# Editing a minibinder against a DUF11 domain-containing protein

The target was a DUF11 domain-containing protein.

Target sequence: MMNHASADGQPWIVTPVSAITVEQRTDVKAEAAPGQTTKINVGISNDVVVPSWDLLQVFTAPTGFVFTGGASYGYYFGAAPHPVGNLNTTLSDGGGTITVHDPLDLNTSPQKSGQVIYTFALRAKPDAVPGTHASGLARVATQTAPLTATVR

Starting binder sequence: GPIPEELMTPDQKADWRGIQEYYRNTSGELMRAFRADPGSEETQARIRRFERMFSALIKNFRAEVLSN

This is the structural model for those sequences.
């Protein structure tokens, strides 16, 4: 991280990307019977003000599931997630991976209270094996967290 | 239109305070960035994105309150 001071103004302070945290939220149960759809919530705390436009944001579906492309976001300020809009995403590997293209430019660190919440639509494959699969992954920059979903 | 605080649940009131603080802090950061470099395309894009995003957040939050 680098502090810059201008001759005539307030310095820009850039918070390092190591302040990002990522987690699967438990306020949505990610579970479905084979062939059925569900949702998974991922909470991201972001203390990076600039630059956030080039951060890698890649999500891998748990075994037995695929992303269907439904992707939206909201903000969590401590009580409930509040929706904002849709995410711009690309599916790859037949829905095994979803990549988010939106900038992560929101400062949601503990000083600001809250998270950005991503909601992705999942479908359980028709041949999915019943059980809980913790093989998914959320990756935001260098930060990762497992993604878990249950086939009923 | 204005968001009627008297219709908010306690959780909505707490979140409303967070939304207002987020607006104040973020708009302050963006205004300082704009004053420092008004020609920055990145800063201009962040301002436009923030305005669209915050407008959507407020619209959706108001709808949540009115649906109580």
């Amino acid at each position: 991280m680098m502090n810059h001071a201008s001759a005539d103004g307030q310095p820009w302070i850039v918070t390092p990307v190591s302040a990002i945290t990522v987690e699967q939220r438990t306020d949505v149960k990610a579970e479905a019977a084979p062939g059925q759809t569900t949702k998974i919530n991922v909470g991201i705390s972001n203390d990076v003000v600039v630059p956030s436009w080039d951060l890698l944001q890649v999500f891998t579906a748990p075994t037995g599931f695929v992303f269907t492309g439904g992707a939206s976001y909201g903000y969590y300020f401590g009580a409930a997630p509040h929706p904002v809009g849709n995410l711009n995403t690309t599916l790859s590997d037949g829905g095994g991976t979803i990549t988010v293209h939106d900038p992560l430019d929101l400062n949601t660190s503990p000083q600001k209270s809250g998270q950005v919440i991503y909601t992705f639509a999942l479908r359980a494959k028709p041949d999915a094996v019943p059980g809980t699969h913790a093989s998914g992954l959320a990756r935001v920059a260098t930060q990762t967290a497992p993604l878990t979903a249950t086939v009923r | 239109g204005p968001i009627p605080e008297e219709l908010m649940t306690p959780d909505q009131k707490a979140d409303w305070r967070g939304i207002q603080e987020y607006y104040r802090n973020t708009s302050g950061e963006l205004m300082r960035a704009f004053r420092a470099d008004p020609g920055s395309e990145e800063t201009q894009a962040r301002i436009r994105r923030f305005e669209r995003m915050f407008s959507a957040l407020i619209k959706n939050f108001r709808a949540e309150v009115l649906s109580n």

All structures and binding effects were predicted by computation, not measured.

## N60P

The first mutant put proline in place of Asn60, on the binder's second helix, which hydrogen-bonded to the backbone of target Pro83. Carrying N60P, the binder was predicted to bind far more weakly than the starting design. It could not be placed reliably on the target. Proline cannot donate that hydrogen bond and tends to break helices, and either effect may have contributed. The starting sequence remained the working design.

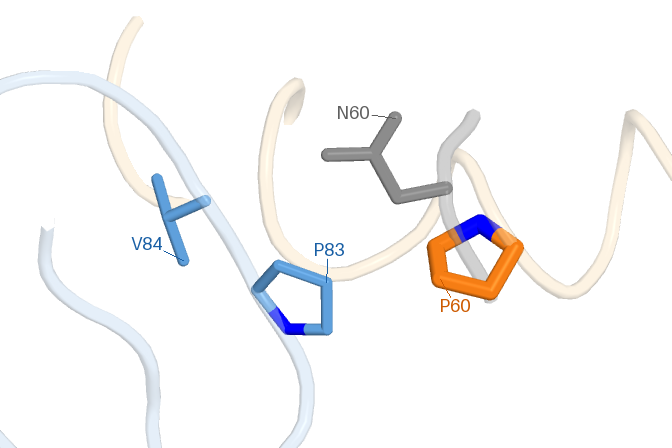
N60P overlaid on the earlier pose, with the old side chain gray, the new one orange, and target Pro83 and Val84 blue. In every panel, a dashed line is a polar contact in that particular model; the description keeps to bonds found in a majority of the models.

## D11W+A45M+A56L+L57W

Binder Asp11 rested on target Ala79, Ala45 had no lasting contact, Ala56 grazed target Val84, and Leu57 sat against target Tyr75, Phe77 and Val84. As a result of D11W+A45M+A56L+L57W, much of the predicted affinity was lost. No dependable complex emerged, and the edits were dropped. Every replacement added bulk, so crowding was plausible, but no single edit could be blamed.

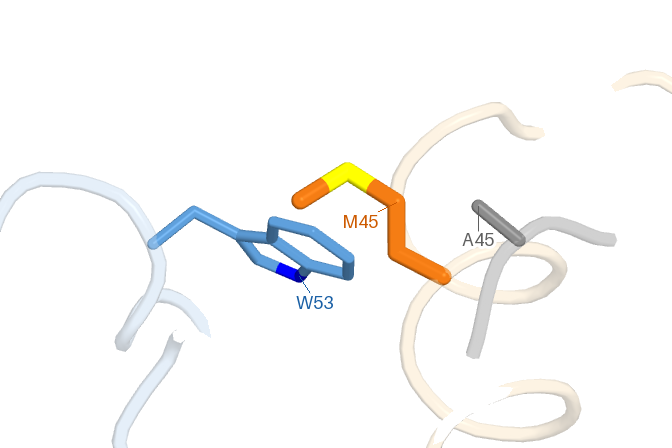
A45M overlaid on the earlier pose, near target Trp53.

## D11Y+I19D+E29K+A56W

On the binder's first helix, Asp11, Ile19 and Glu29 touched target Ala79, Phe77 and Val49, respectively, while Ala56 on the second brushed target Val84. With D11Y+I19D+E29K+A56W, the binder was modeled as binding far more loosely. Its position on the target was unresolved. A charge beside the Phe77 ring could have been costly, though the other edits confounded that reading. None was kept.

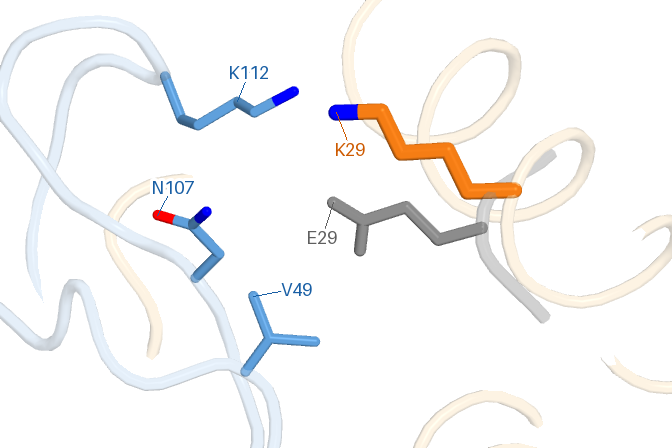
E29K overlaid on the earlier pose, with target Val49, Asn107 and Lys112.

## I19V+E29K+E42K+N60F

Binder Ile19 and Glu29 lay against target Phe77 and Val49, Glu42 just reached target Trp53, and Asn60 bonded to the backbone of target Pro83. The combination modeled here, I19V+E29K+E42K+N60F, appeared to impair binding severely and was discarded.

Val19 still met Phe77, Lys29 touched target Val49 and Asn107, and Lys42 leaned on Trp53 and formed a salt bridge with target Asp54. Binder Asp15 also reached Phe77. Phe60, however, only skimmed target Pro83 and Val84. The lost hydrogen bond may have outweighed the additions, but its effect was not isolated.

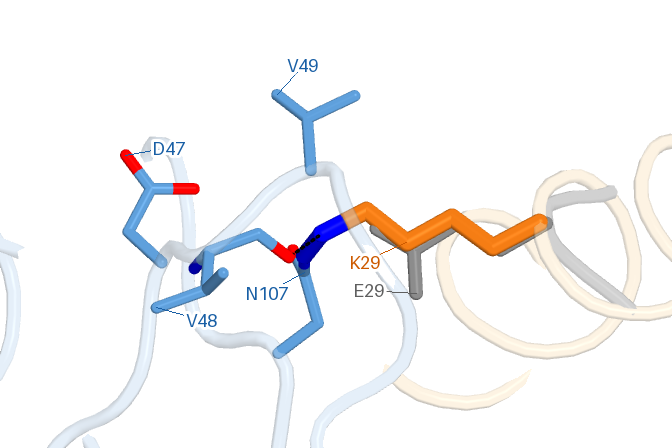
E29K with the old binder overlaid on the new pose, near target Asp47, Val48, Val49 and Asn107.

## L57Q

Binder Leu57, which nestled among target Tyr75, Phe77 and Val84, became glutamine. Introducing L57Q sharply lowered the predicted affinity, and the edit was rejected. No trustworthy pose was found. This hydrophobic patch probably offered a polar amide little to replace the hydrogen bonds it would give up with water.

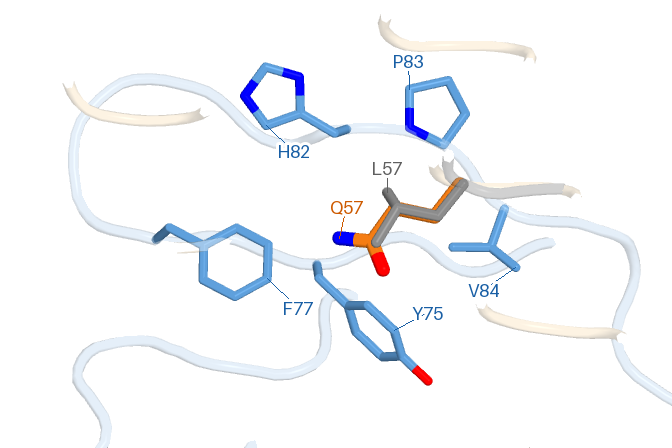
L57Q overlaid on the earlier pose, among target Tyr75, Phe77, His82, Pro83 and Val84.

## A56F

Binder Ala56, in only glancing contact with target Val84, became phenylalanine. The binder with A56F fell far short of the working design in predicted binding. The ring did settle against Val84, so the contacts did not explain the loss. Large residues here had also featured in earlier unfavorable combinations, suggesting little tolerance for bulk. Alanine stayed.

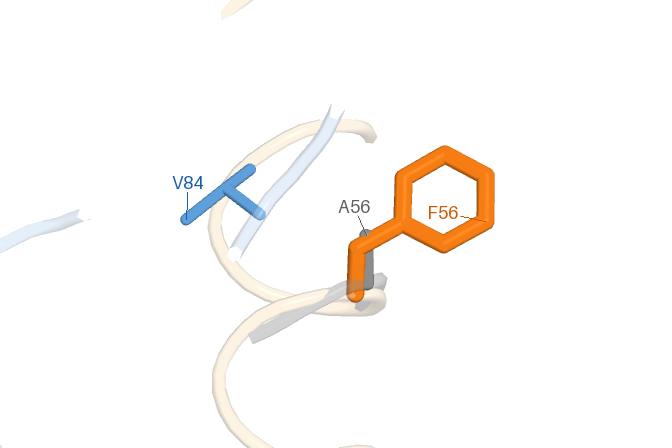
A56F beside target Val84.

## I19M

Methionine replaced Ile19, which pressed against target Phe77 from the binder's first helix. Carrying I19M, the binder was improved in predicted binding, and this mutant became the working design. Met19 kept Phe77 and also reached target His82, as did binder Leu57. The longer, unbranched side chain probably adapted to both rings while keeping the site nonpolar.

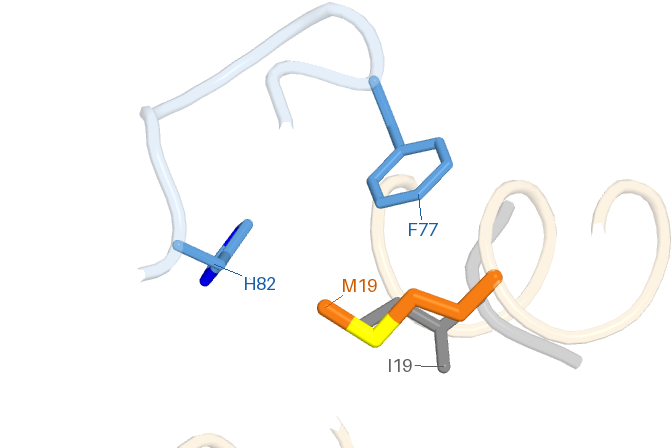
I19M with target Phe77 and His82.

## I3V+Y22Q+A33Q+M53R

Binder Ile3, in a loop, and Ala33, on the first helix, had no persistent contacts. Tyr22 lay against target Tyr75 and Phe77 and hydrogen-bonded to the former, while Met53 touched target Tyr73 and Tyr75. As a result of I3V+Y22Q+A33Q+M53R, predicted affinity declined, and the set was dropped.

Val3 stayed clear of the target, and Gln33 grazed its Val49. Gln22 touched target Phe77 and Asn107, bonding to the latter's backbone. Arg53 hydrogen-bonded to target Tyr73 and the Pro103 backbone and formed a salt bridge with target Asp105, which binder Arg46 lost. Neither Gln22 nor Arg53 retained Tyr75, so the new polar contacts may have been a poor exchange for covering that ring.

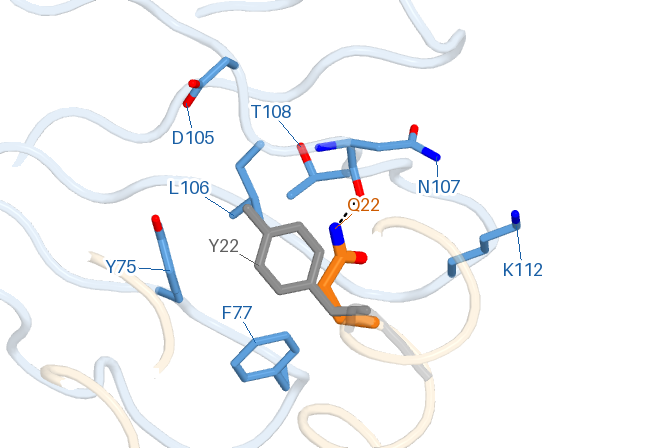
Y22Q with target Tyr75, Phe77 and the loop around Asn107.

## R17A

Arg17, on the binder's first helix and without a regular target partner, was trimmed to alanine. With R17A, the binder was predicted to hold the target about as well as the working design. Ala17 made no lasting contact either, consistent with a position outside the interface. The edit was not carried forward.

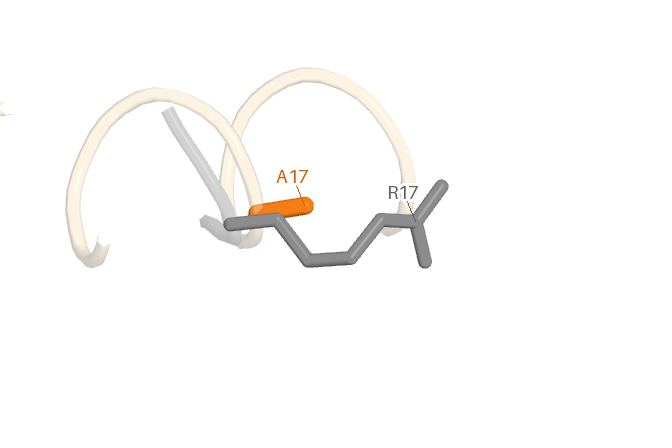
R17A, with no target residue close enough to draw.

## E29Y

Binder Glu29, which in the working design only brushed target Thr108, became tyrosine. When modeled, E29Y appeared to leave binding essentially unaffected. Tyr29 lay against target Trp12 and Val49, while binder Arg46 lost its salt bridge to target Asp105. The changes may have offset each other, or neither mattered much. The working design stood.

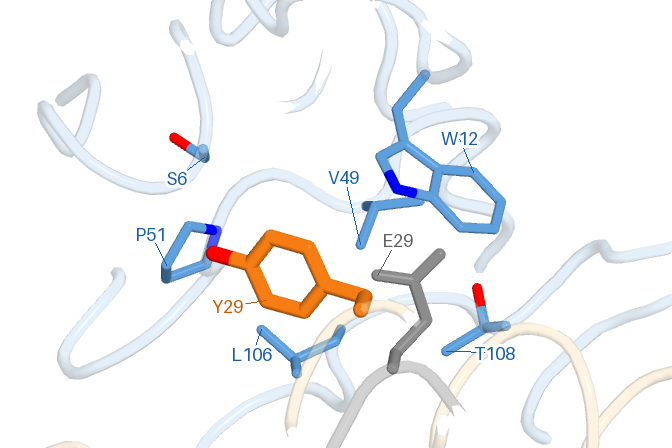
E29Y with target residues including Trp12, Val49 and Thr108.

## E21D+Y22F+E29Y+I58V

Binder Glu21 skimmed target Ser109 and Gln111, and Glu29 grazed target Thr108. Tyr22 contacted target Tyr75 and Phe77, with a hydrogen bond to Tyr75, and Ile58 on the second helix had no stable contact. Introducing E21D+Y22F+E29Y+I58V raised the predicted affinity, and all these edits joined I19M in the working design.

Asp21 rested on target Pro110. Phe22 gave up the hydrogen bond but kept both aromatic partners and added target Asn107. Tyr29 lightly touched target Val14, and Val58 remained off the interface. A closer fit along the target loop from Asn107 to Pro110 was a possible cause. E29Y alone had been neutral, and the other edits were not separated, so none could be credited individually.

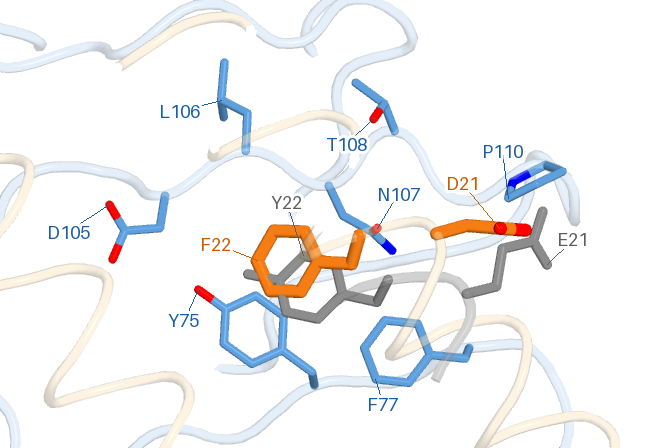
Y22F and E21D with target residues including Tyr75, Phe77, Asn107 and Pro110.

## D15F+L30W+E42V+E64T

Binder Asp15 touched target Phe77, Ala79 and His82, hydrogen-bonding to His82 and the backbone of Ala79 and Ala80. Leu30 grazed target Trp53, Glu42 lay on that ring near the like-charged target Asp54, and Glu64 hydrogen-bonded to His82. The binder with D15F+L30W+E42V+E64T was predicted to underperform the working design by a wide margin and was set aside.

Phe15 met target Tyr75, Phe77 and His82, Trp30 met target Pro51 and Trp53, Val42 lost contact, and Thr64 touched His82 without bonding. Binder Asp11 left Ala79, Met19 left His82, Leu57 traded Phe77 for Tyr75, and Asn60 gained packing against target Pro83. Losing the hydrogen bonds around Ala79 and His82 was a likely cost, though no edit was tested alone.

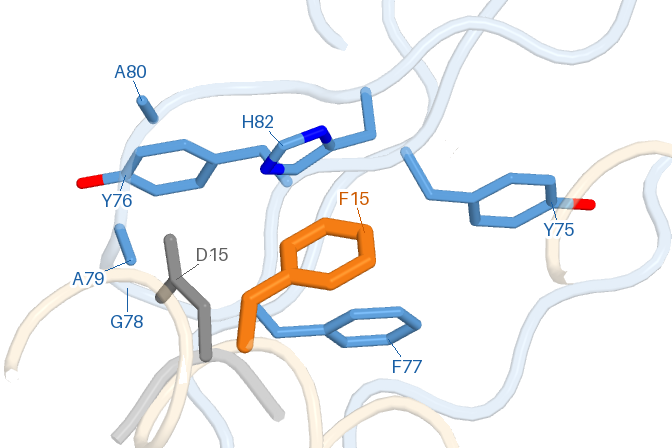
D15F with target residues including Tyr75, Phe77, Ala79, Ala80 and His82.

## E6H

Histidine replaced Glu6, a binder loop residue with no sustained target contact. Carrying E6H, the binder was about unchanged in predicted binding. His6 also stayed away from the target, which probably explained why removing the charge mattered so little. Glu6 was retained.

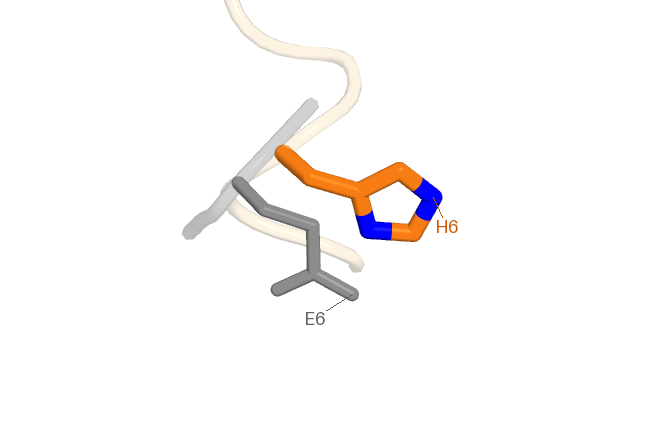
E6H, with no target residue within drawing distance.

## R32N

Arg32, which leaned on target Trp12 from the binder's first helix, became asparagine. As a result of R32N, computed affinity was neither appreciably gained nor lost. The shorter side chain no longer engaged the target, suggesting that the Trp12 contact contributed little. The edit was not adopted.

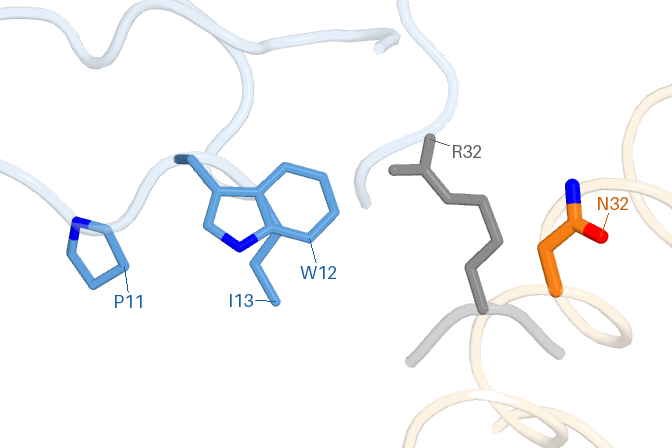
R32N near target Pro11, Trp12 and Ile13.

## M19F

Binder Met19, lying against target Phe77 and His82, became phenylalanine. With M19F, the binder was expected to bind much more loosely, so methionine stayed. Phe19 touched the same residues, but binder Leu57 lost Phe77 and met target Tyr75 instead. The rigid ring may have disturbed neighboring packing that the flexible methionine accommodated.

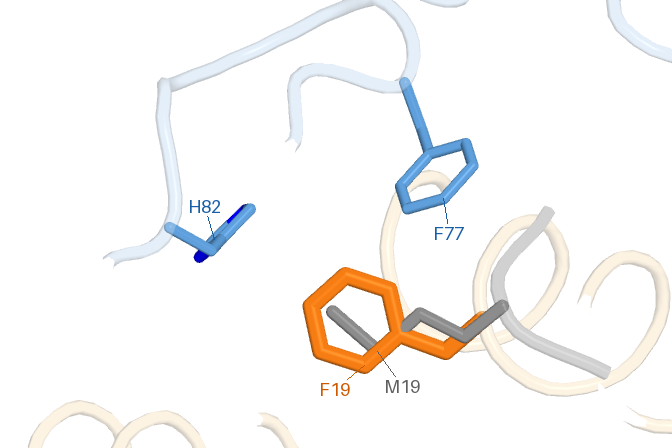
M19F beside target Phe77 and His82.

## N25R

Arginine replaced Asn25, on the binder's first helix, which hydrogen-bonded to the backbone of target Thr108. In the model, N25R appeared to leave binding about where it was. The pose shifted, and Arg25 touched target Asn107, Thr108 and Ser109, bonding to the Asn107 side chain and the backbone of Asn107 and Thr108. The cost of immobilizing and desolvating arginine may have canceled these gains. Asn25 was kept.

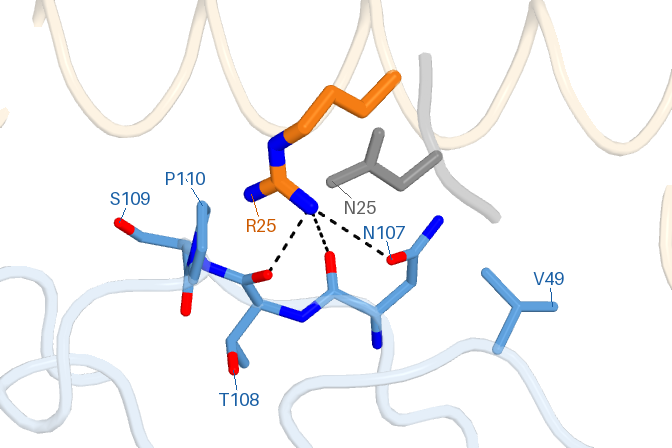
N25R with target Val49, Asn107, Thr108, Ser109 and Pro110.

## F22M

Binder Phe22, in contact with target Tyr75, Phe77 and Asn107, became methionine. Introducing F22M roughly preserved the predicted affinity. The binder shifted on the target, and Met22 kept Tyr75 and Phe77 but not Asn107. Nonpolar coverage of those rings seemed to matter more than being aromatic. The working design retained Phe22.

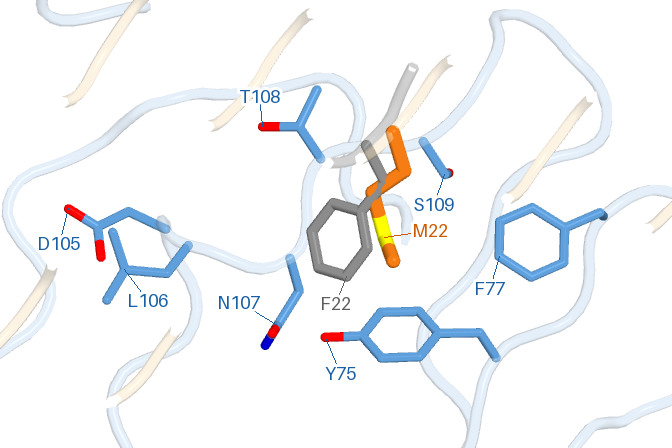
F22M with target Tyr75, Phe77 and the loop from Asp105 to Ser109.

## L57N

Asparagine replaced binder Leu57, which by now sat against target Phe77, His82 and Val84. The binder with L57N trailed the working design badly in predicted binding and was rejected. No reliable bound arrangement was obtained. As with glutamine, an amide was probably a poor match for this largely hydrophobic surface.

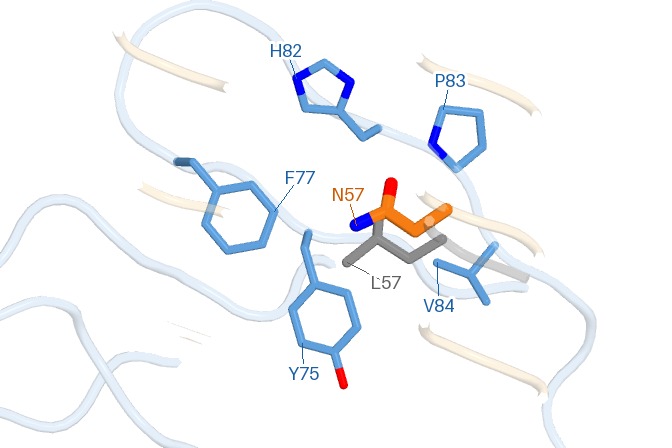
L57N overlaid on the earlier pose, among target Tyr75, Phe77, His82, Pro83 and Val84.

## The final design

The best design overall carried I19M+E21D+Y22F+E29Y+I58V. It was predicted to bind better than the starting design, and its interface was modeled with confidence.

Final binder sequence: GPIPEELMTPDQKADWRGMQDFYRNTSGYLMRAFRADPGSEETQARIRRFERMFSALVKNFRAEVLSN

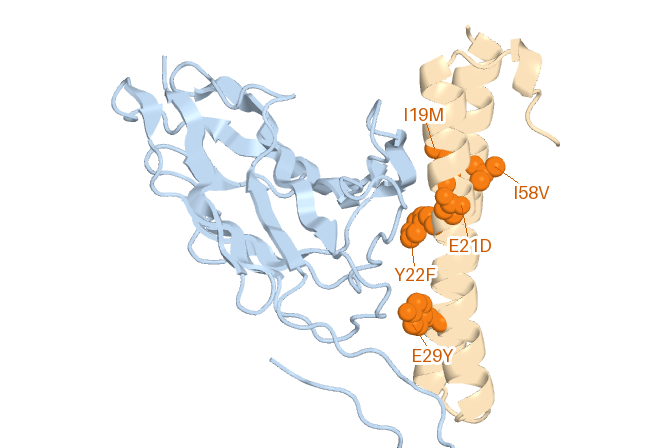
The whole final complex, with the target pale blue, the binder pale orange and the side chains that differ from the start as orange spheres.

## What the predictions favored

The predictions favored nonpolar side chains at binder positions 19, 22, 53 and 57, covering target Tyr73, Tyr75, Phe77, His82 and Val84. Single edits gave the clearest support to leucine at 57 and to methionine, over isoleucine or phenylalanine, at 19. Position 22 accepted phenylalanine or methionine, while Met53 was changed only in combination.

Around this patch, the favored designs kept polar partners: binder Asp15 for target His82 and the Ala79 and Ala80 backbone, Asn60 for the target Pro83 backbone, and Glu64 for His82. Binder Arg46 and Arg49 paired with target Asp105 and Asp102, although one mutant lost the Arg46 bridge without a net penalty. Binder positions 6, 17, 25, 29 and 32 tolerated the single edits tried.

The predictions argued against amides at 57, proline at 60, a bulky ring at 19 or 56, and combinations that stripped away the hydrogen bonds around target His82. Extra contacts alone did not reliably raise predicted affinity, and the best-placed design paired a well-fitted hydrophobic center with an intact polar rim.